# Nanobody design against an ADP-ribosyl-(dinitrogen reductase) hydrolase

The target is ADP-ribosyl-(dinitrogen reductase) hydrolase from a Halothiobacillaceae bacterium, possibly a single domain of it.

Target sequence: MELLISQRIKEKLLAKTPPVHEDEIAQCFANRSGKFLIDLRAEHQTDPATRWFIAETNAGRQLKVIFVPTEDGIRIKSAYDPEPAAVRLYYDKAFN

Starting nanobody, numbered sequentially along the chain: EVQLVESGGGLVQAGGSLRLSCVASGINLSLHAMAWYRQPPGNERDWVATILGKAAMYADSVKGRFTVSRDNAKNTLYLQMNSLEPEDTATYYCWDEDTDIWGQGTLVTVSS

Structure prediction before any mutation:
């Protein structure tokens, strides 16, 4: 899997508490069971549209992963431990 | 009008190879999350492979034998199936996850 992560995004991920590592993001893609959702917020209008999902790492850590597909790979915009409301929204929208 | 049309199925002996095609019309597939599923006779649809950009993911049962790819100029998704086994017998469907549209399916029968 080809994940495209800029140096600036890598620094943001490692600054999280606990830090988010690139391998954790790859594990989330491999473990995904729900659909990708389109980010409809105005501040995230991109071409192609930003997508997001929630999945677990192999260790059971739940992450919200935000990305944009490109011809060269998957560009990671962010990943972090989700708020409970986002988890509820994901399960409400992504499994039907 | 959006349509996905699979082709390339047929009867093949174990150990053989087939390449399935899924041609899209009415949409540009180049940056969609696209998948192959299969439905063995009398069973549920099972996930086979997903492609998103250049990233490909595979079910464990097909990893190393199947390859998903796409040709953006032809708006076509492919599934190259090698080292086929009788357990691969199924109707194969392509799915555009972004639009939630399925093709009609193409039957693959692998004989021993």
């Amino acid at each position: 899997m080809e994940l495209l992560i800029s140096q600036r995004i890598k620094e943001k991920l490692l600054a999280k508490t606990p830090p988010v590592h690139e391998d954790e993001i790859a594990q989330c893609f491999a473990n995904r069971s729900g659909k990708f959702l389109i980010d409809l917020r105005a501040e995230h209008q991109t071409d192609p549209a930003t997508r997001w999902f929630i999945a677990e790492t192999n260790a059971g850590r739940q992450l919200k992963v935000i990305f944009v597909p490109t011809e060269d790979g998957i560009r990671i915009k962010s990943a972090y431990d989700p708020e409970p409301a986002a988890v509820r929204l994901y399960y409400d929208k992504a499994f039907n | 009008e959006v349509q996905l049309v699979e082709s390339g199925g047929g009867l093949v002996q174990a150990g053989g190879s087939l390449r399935l095609s899924c041609v899209a019309s009415g949409i540009n597939l180049s940056l969609h999350a696209m998948a192959w599923y299969r439905q063995p006779p009398g069973n549920e649809r099972d996930w086979v492979a997903t492609i998103l950009g250049k990233a490909a993911m595979y079910a464990d049962s097909v990893k190393g034998r199947f390859t998903v790819s796409r040709d953006n100029a032809k708006n076509t998704l492919y599934l190259q199936m090698n080292s086929l086994e009788p357990e691969d017998t199924a109707t194969y469907y392509c799915w555009d996850e972004d639009t939630d549209i399925w093709g009609q399916g193409t039957l693959v029968t692998v004989s021993s």

All structures and outcomes here are computed rather than measured, and real binding may differ.

## 1. L52Y + E97K

Binder L52, in CDR2, packs against target F36, F67, P69 and I74. Binder E97, in CDR3, forms a salt bridge with target R32 and a hydrogen bond to the F36 backbone. Changing both is predicted to be highly damaging, and the parent stays. The mutant has no reliable pose. Tyrosine may crowd the hydrophobic patch, and lysine would face a like charge.

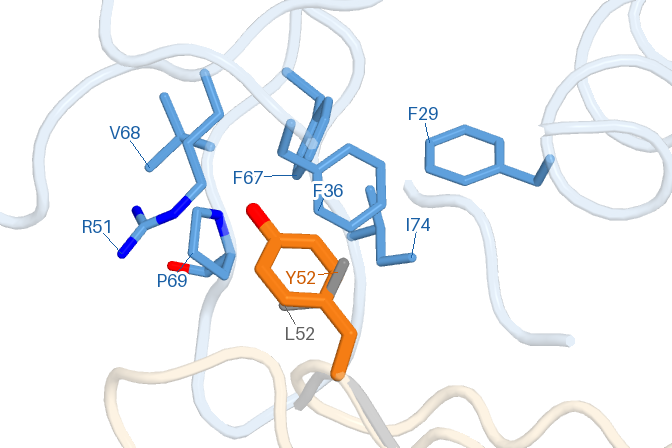
L52Y (old side chain gray, new orange) laid onto the parent's pose, with target residues including F36, F67, P69 and I74 in blue. These views use one predicted model apiece and draw its polar contacts as dashes; the description keeps to bonds found in a majority of the models.

## 2. L52F + D100E

L52 again leaves its hydrophobic contacts, while D100 in CDR3 starts out paired with target K35. The calculation strongly disfavors this mutant and cannot place it with confidence. Glutamate keeps the charge, so the ring at 52 is the likelier problem, though neither change is tested alone.

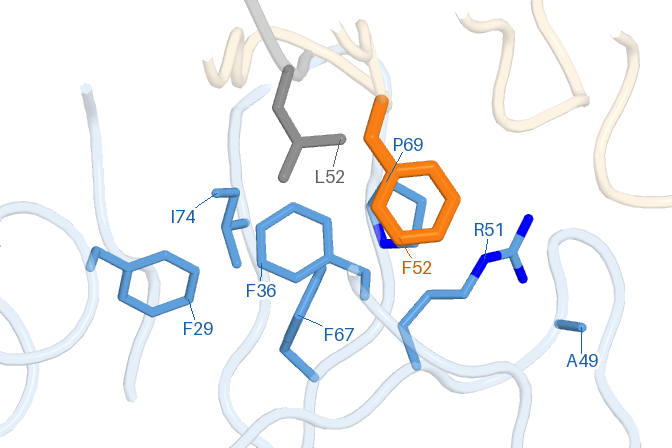
L52F with target F36, F67, P69 and I74.

## 3. L31I + L52D + E97D

L31, in CDR1, rests on target P48, P69 and T70. It changes along with the hydrophobic contact at 52 and the salt bridge at 97. The result is a large predicted loss, with no dependable binding mode. Aspartate at 52 would bury a charge, and at 97 it may fall short of target R32.

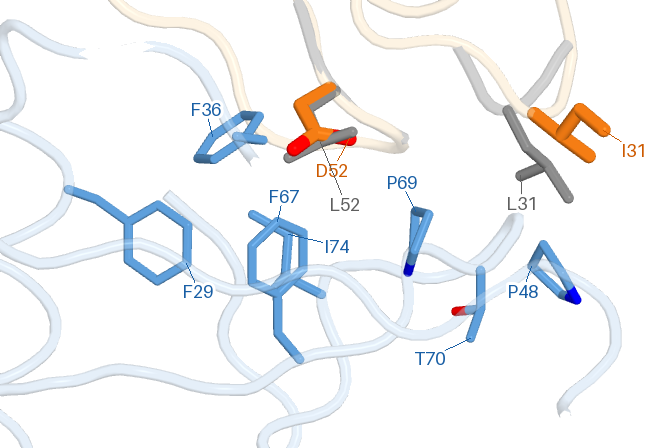
L52D and L31I laid onto the parent's pose, with target F36, P48, F67, P69 and T70.

## 4. S30N + M57F

S30, in CDR1, has no lasting contact, while M57, in CDR2, lies against target M1 and F29. This mutant is a poorer predicted binder and is dropped. Its pose is uncertain. A rigid ring may fit less easily than flexible methionine.

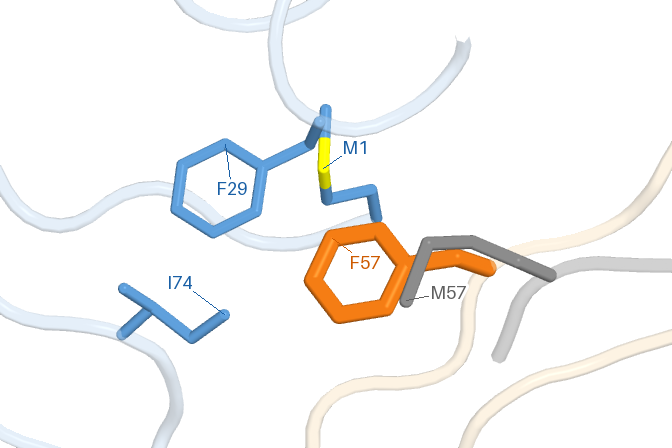
M57F with target M1, F29 and I74.

## 5. A33W + A55Y

A33, in CDR1, touches target F36, and A55, in CDR2, touches target I74. The pair is predicted to be very damaging. No clear complex emerges, plausibly because one or both aromatic rings lack room.

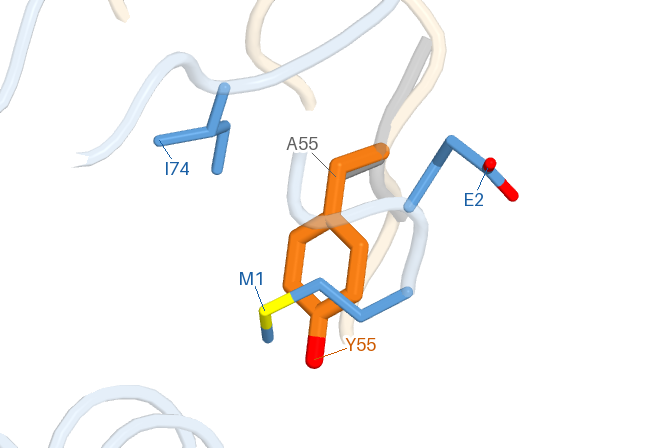
A55Y laid onto the parent's pose, with target M1, E2 and I74.

## 6. E97V + D98E

These CDR3 neighbors form salt bridges, E97 with target R32 and D98 with target R51. The mutant is heavily disfavored, and its placement is unresolved. Valine can neither pair with R32 nor accept a hydrogen bond through its side chain, which probably matters more than the longer acid at 98.

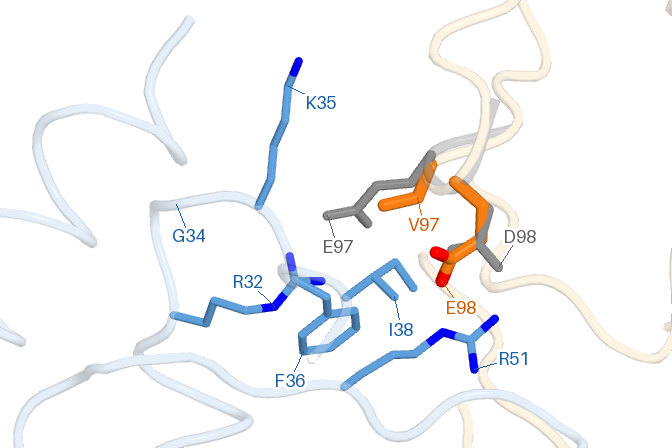
E97V and D98E laid onto the parent's pose, with target R32, K35, F36 and R51.

## 7. A33L + E97R

A33 sits against the ring of target F36, and E97 holds that residue's backbone as well as R32. A large predicted loss follows, without a trustworthy pose. Arginine may be repelled by target R32 and K35, and leucine may be too big.

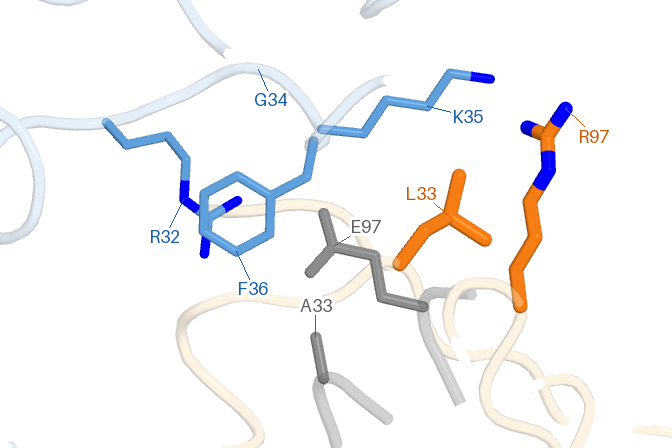
E97R and A33L with target R32, K35 and F36.

## 8. L31F + G53S + A55L

L31 lies on target P48, P69 and T70, G53 in CDR2 only grazes T70, and A55 touches I74. The mutant is a much better predicted binder and becomes the parent.

F31 keeps the leucine's contacts and adds target E71, which binder K54 stops touching. S53 hydrogen-bonds to the backbone of target T70 and G73 and packs against G73. L55 spans target I74 and F29. Fuller hydrophobic packing and new hydrogen bonds probably both help, but their shares cannot be separated.

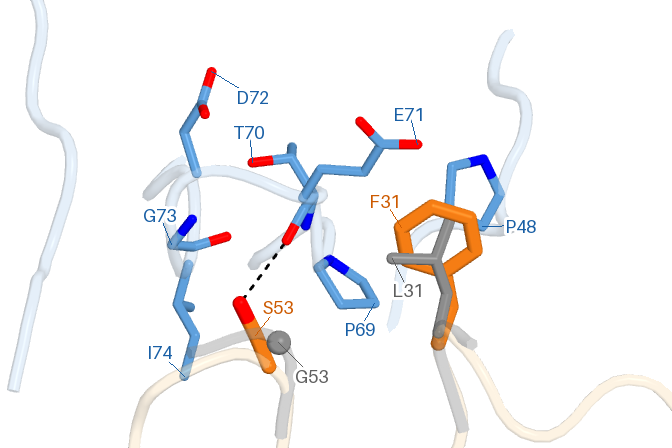
L31F and G53S with target P48, P69, T70, E71 and G73.

## 9. K54H + L55Y + E97Y

K54, in CDR2, contacts target D72, and L55 covers F29 and I74. E97 retains its bonds and now also lies against target K35. The calculation strongly disfavors the mutant, so the parent is kept. No pose is convincing. Tyrosine at 97 removes the salt bridge, and tyrosine at 55 may overfill its site.

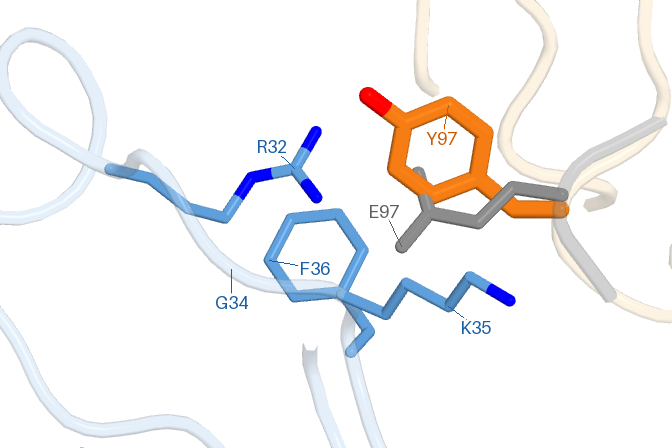
E97Y laid onto the parent's pose, with target R32, K35 and F36.

## 10. L29I + S30R

Neither of these CDR1 residues makes a persistent contact in the parent. The changes are predicted to be advantageous and are carried forward.

R30 packs against target E71 and forms a salt bridge with it, and binder L55 gains target E2. I29 still has no steady contact. The new charge pair is the likely source of the gain, although I29 could influence the loop's shape.

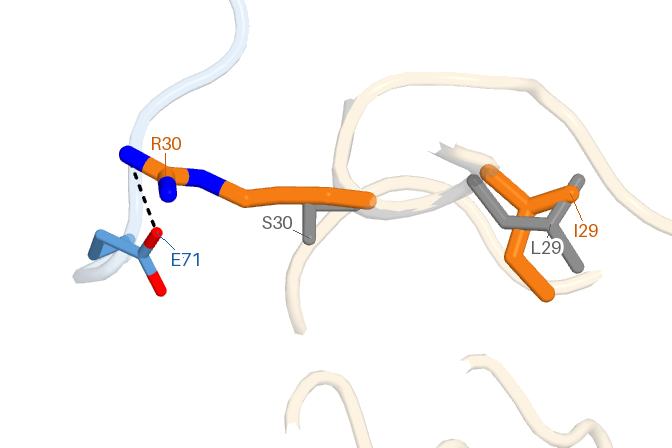
S30R and L29I with target E71.

## 11. A33V + L55A

A33 touches target F36, while L55 reaches E2, F29 and I74. This is a much poorer predicted binder, and the parent stands.

V33 still meets F36, but A55 trades the leucine's partners for target M1, which binder M57 also picks up. R30 no longer packs against target E71. Lost hydrophobic coverage at 55 is a plausible cause, and valine may add crowding.

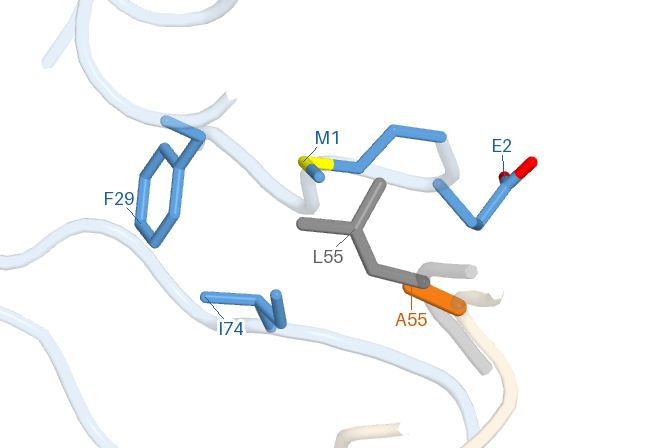
L55A with target M1, E2, F29 and I74.

## 12. R30N + L52F + K54E

R30 pairs with target E71, L52 in this parent touches F36, F67 and I74, and K54 contacts D72. The predicted loss is large, and the binding mode becomes unclear. The mutant removes positive charge and adds an acid beside the target's acidic E71–D72 loop, which probably hurts. It also repeats the ring at 52.

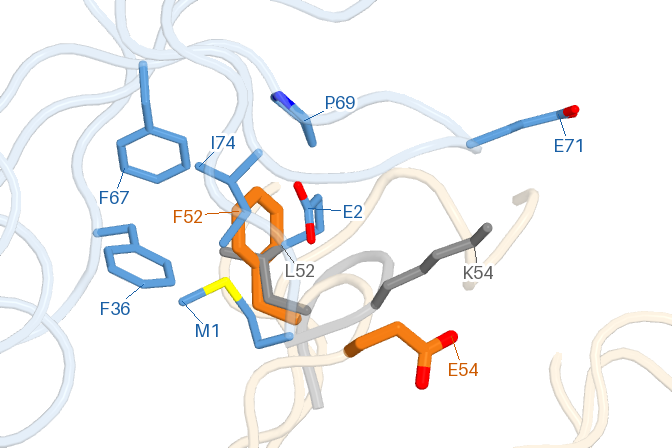
L52F and K54E with target F36, F67, P69, E71 and I74.

## 13. L52I + D98Y

L52 packs against target F36, F67 and I74, and D98 forms a salt bridge with R51. The calculation favors this mutant, which becomes the parent.

I52 keeps those contacts and recovers target P69, while binder S53 gains I74. Y98 gives up the salt bridge and packs against target I38, so an acid is not required here. Isoleucine may fit the patch better at the same volume, but either change could drive the gain.

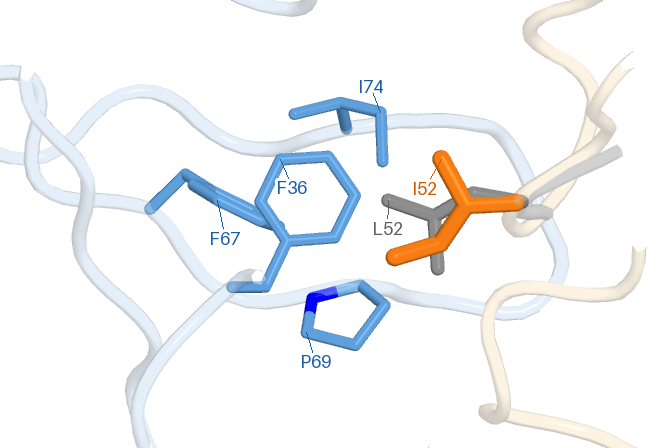
L52I with target F36, F67, P69 and I74.

## 14. F31L + S53W + L55Y

F31 covers target P48 and P69–E71, and its backbone hydrogen-bonds to R51. S53 bonds to the target backbone at T70 and G73, and L55 touches E2, F29 and I74. The changes are predicted to be severely damaging and are discarded. The pose is unreliable. Leucine at 31 was compatible with the starting complex, so suspicion falls on the bulky rings at 53 and 55.

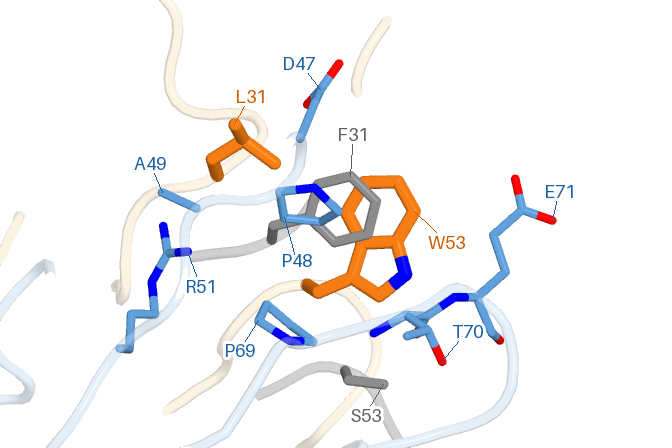
S53W and F31L with target P48, R51, P69, T70 and E71.

## 15. K54N + L55N

K54 lies against target D72, and L55 against E2, F29 and I74. The mutant is strongly disfavored.

N54 hydrogen-bonds to the backbone of target D72. N55 bonds to the E2 backbone and touches M1, E2 and I74, but loses F29. Binder S53 loses its bond to target G73 and its contact with I74. The new hydrogen bonds apparently fail to repay the lost packing, the lost charge and the disturbance at S53.

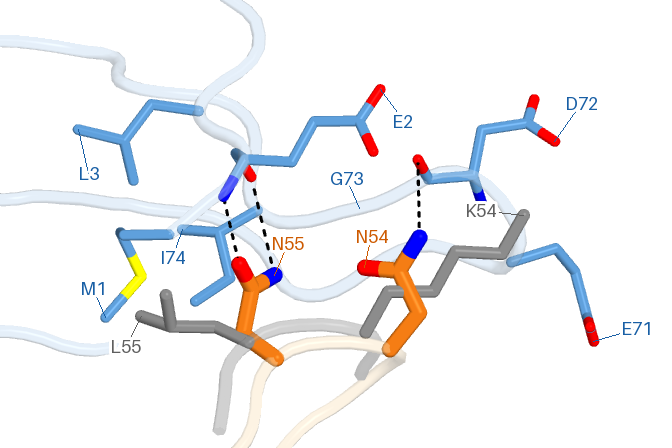
L55N and K54N with target M1, E2, D72, G73 and I74.

## 16. I52V + S53Y + D100Q

I52 fills the hydrophobic patch around target F67, S53 bonds to T70 and G73, and D100 now only brushes K35. The outcome is a large predicted loss, with no settled pose. Tyrosine probably cannot fit where serine meets the target backbone, and valine may leave a gap.

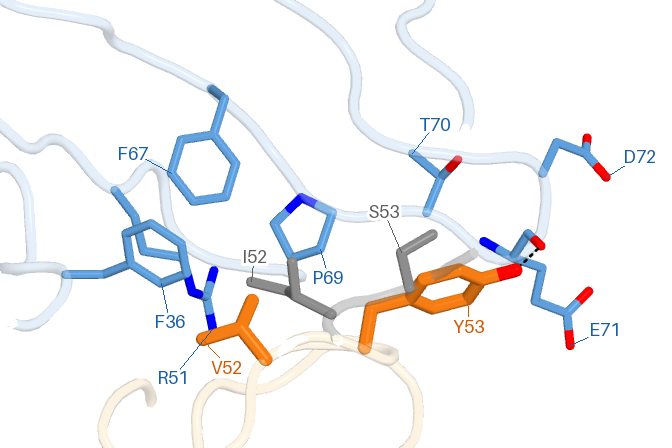
S53Y and I52V with target F36, F67, P69 and T70.

## 17. F31Y + I52R + S53D

F31 rests on target P48 and P69–E71, I52 on the hydrophobic patch, and S53 on the backbone of T70 and G73. The mutant is a far poorer predicted binder that cannot be placed reliably. Arginine would put a charge among nonpolar side chains, and aspartate would approach an acidic loop. The effect of tyrosine is unclear.

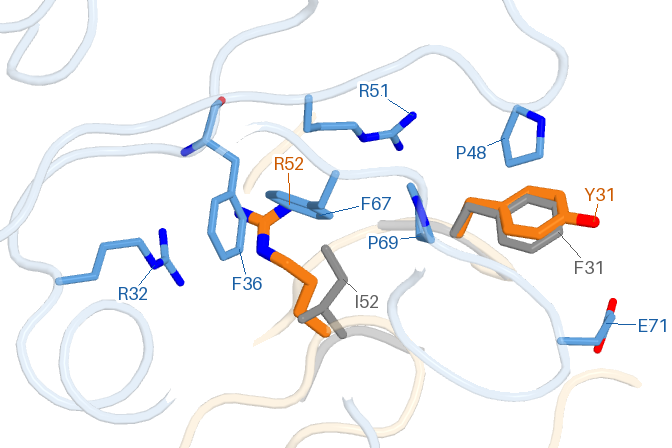
I52R and F31Y laid onto the parent's pose, with target F36, P48, F67 and P69.

## 18. S53N + E97I

S53 bonds to the backbone of target T70 and G73, while E97 engages R32, K35 and F36. This pair is predicted to be highly damaging, and the parent is retained. The complex is poorly defined. Isoleucine removes the salt bridge, and even asparagine may be too large at 53.

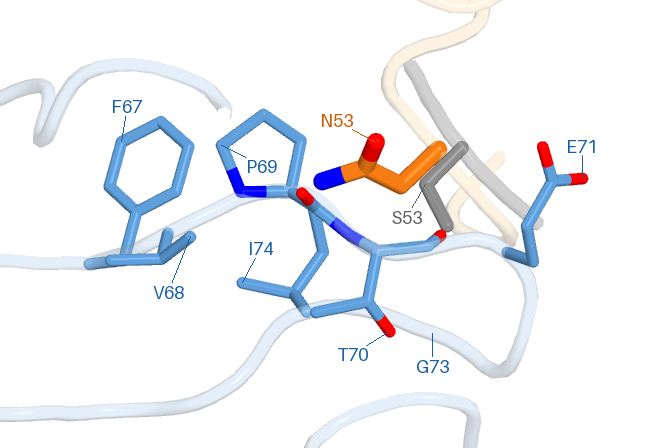
S53N laid onto the parent's pose, with target T70, E71, G73 and I74.

## The resulting design

The best design is mutant 13, which differs from the start by L29I + S30R + L31F + L52I + G53S + A55L + D98Y. It is a much better predicted binder than the starting nanobody, with a confidently modelled interface.

Final sequence: EVQLVESGGGLVQAGGSLRLSCVASGINIRFHAMAWYRQPPGNERDWVATIISKLAMYADSVKGRFTVSRDNAKNTLYLQMNSLEPEDTATYYCWDEYTDIWGQGTLVTVSS

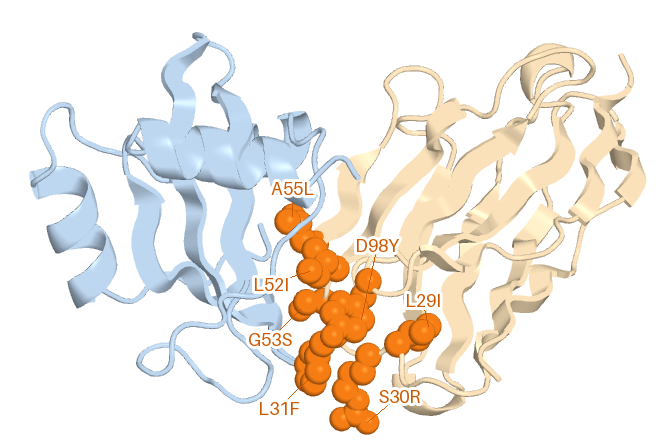
The whole final complex, with the target pale blue, the binder pale orange and side chains that differ from the start as orange spheres.

## What the target wants

Every mutant combines changes, so preferences at single positions are inferences.

The predictions favor medium-sized aliphatic side chains in CDR2: isoleucine or leucine at 52 against target F36, F67, P69 and I74, and leucine at 55 across F29 and I74. Between them, serine at 53 is small enough to bond to the target backbone. Binder F31 covers target P48 and P69, A33 sits against F36, and M57 adds packing on F29.

Around this core, the predictions favor complementary charges. Binder R30 and K54 face target E71 and D72, and E97 pairs with R32 while bonding to the F36 backbone. Every mutant that replaces E97 is a predicted loss. Nearby, binder W95 lies against target K35, and position 98 accepts a tyrosine that packs on I38.

The predictions argue against rings or charges at 52, anything larger than alanine at 33 or serine at 53, and tyrosine, alanine or asparagine at 55. They also disfavor mutants that remove the positive charges facing the target's acidic loop.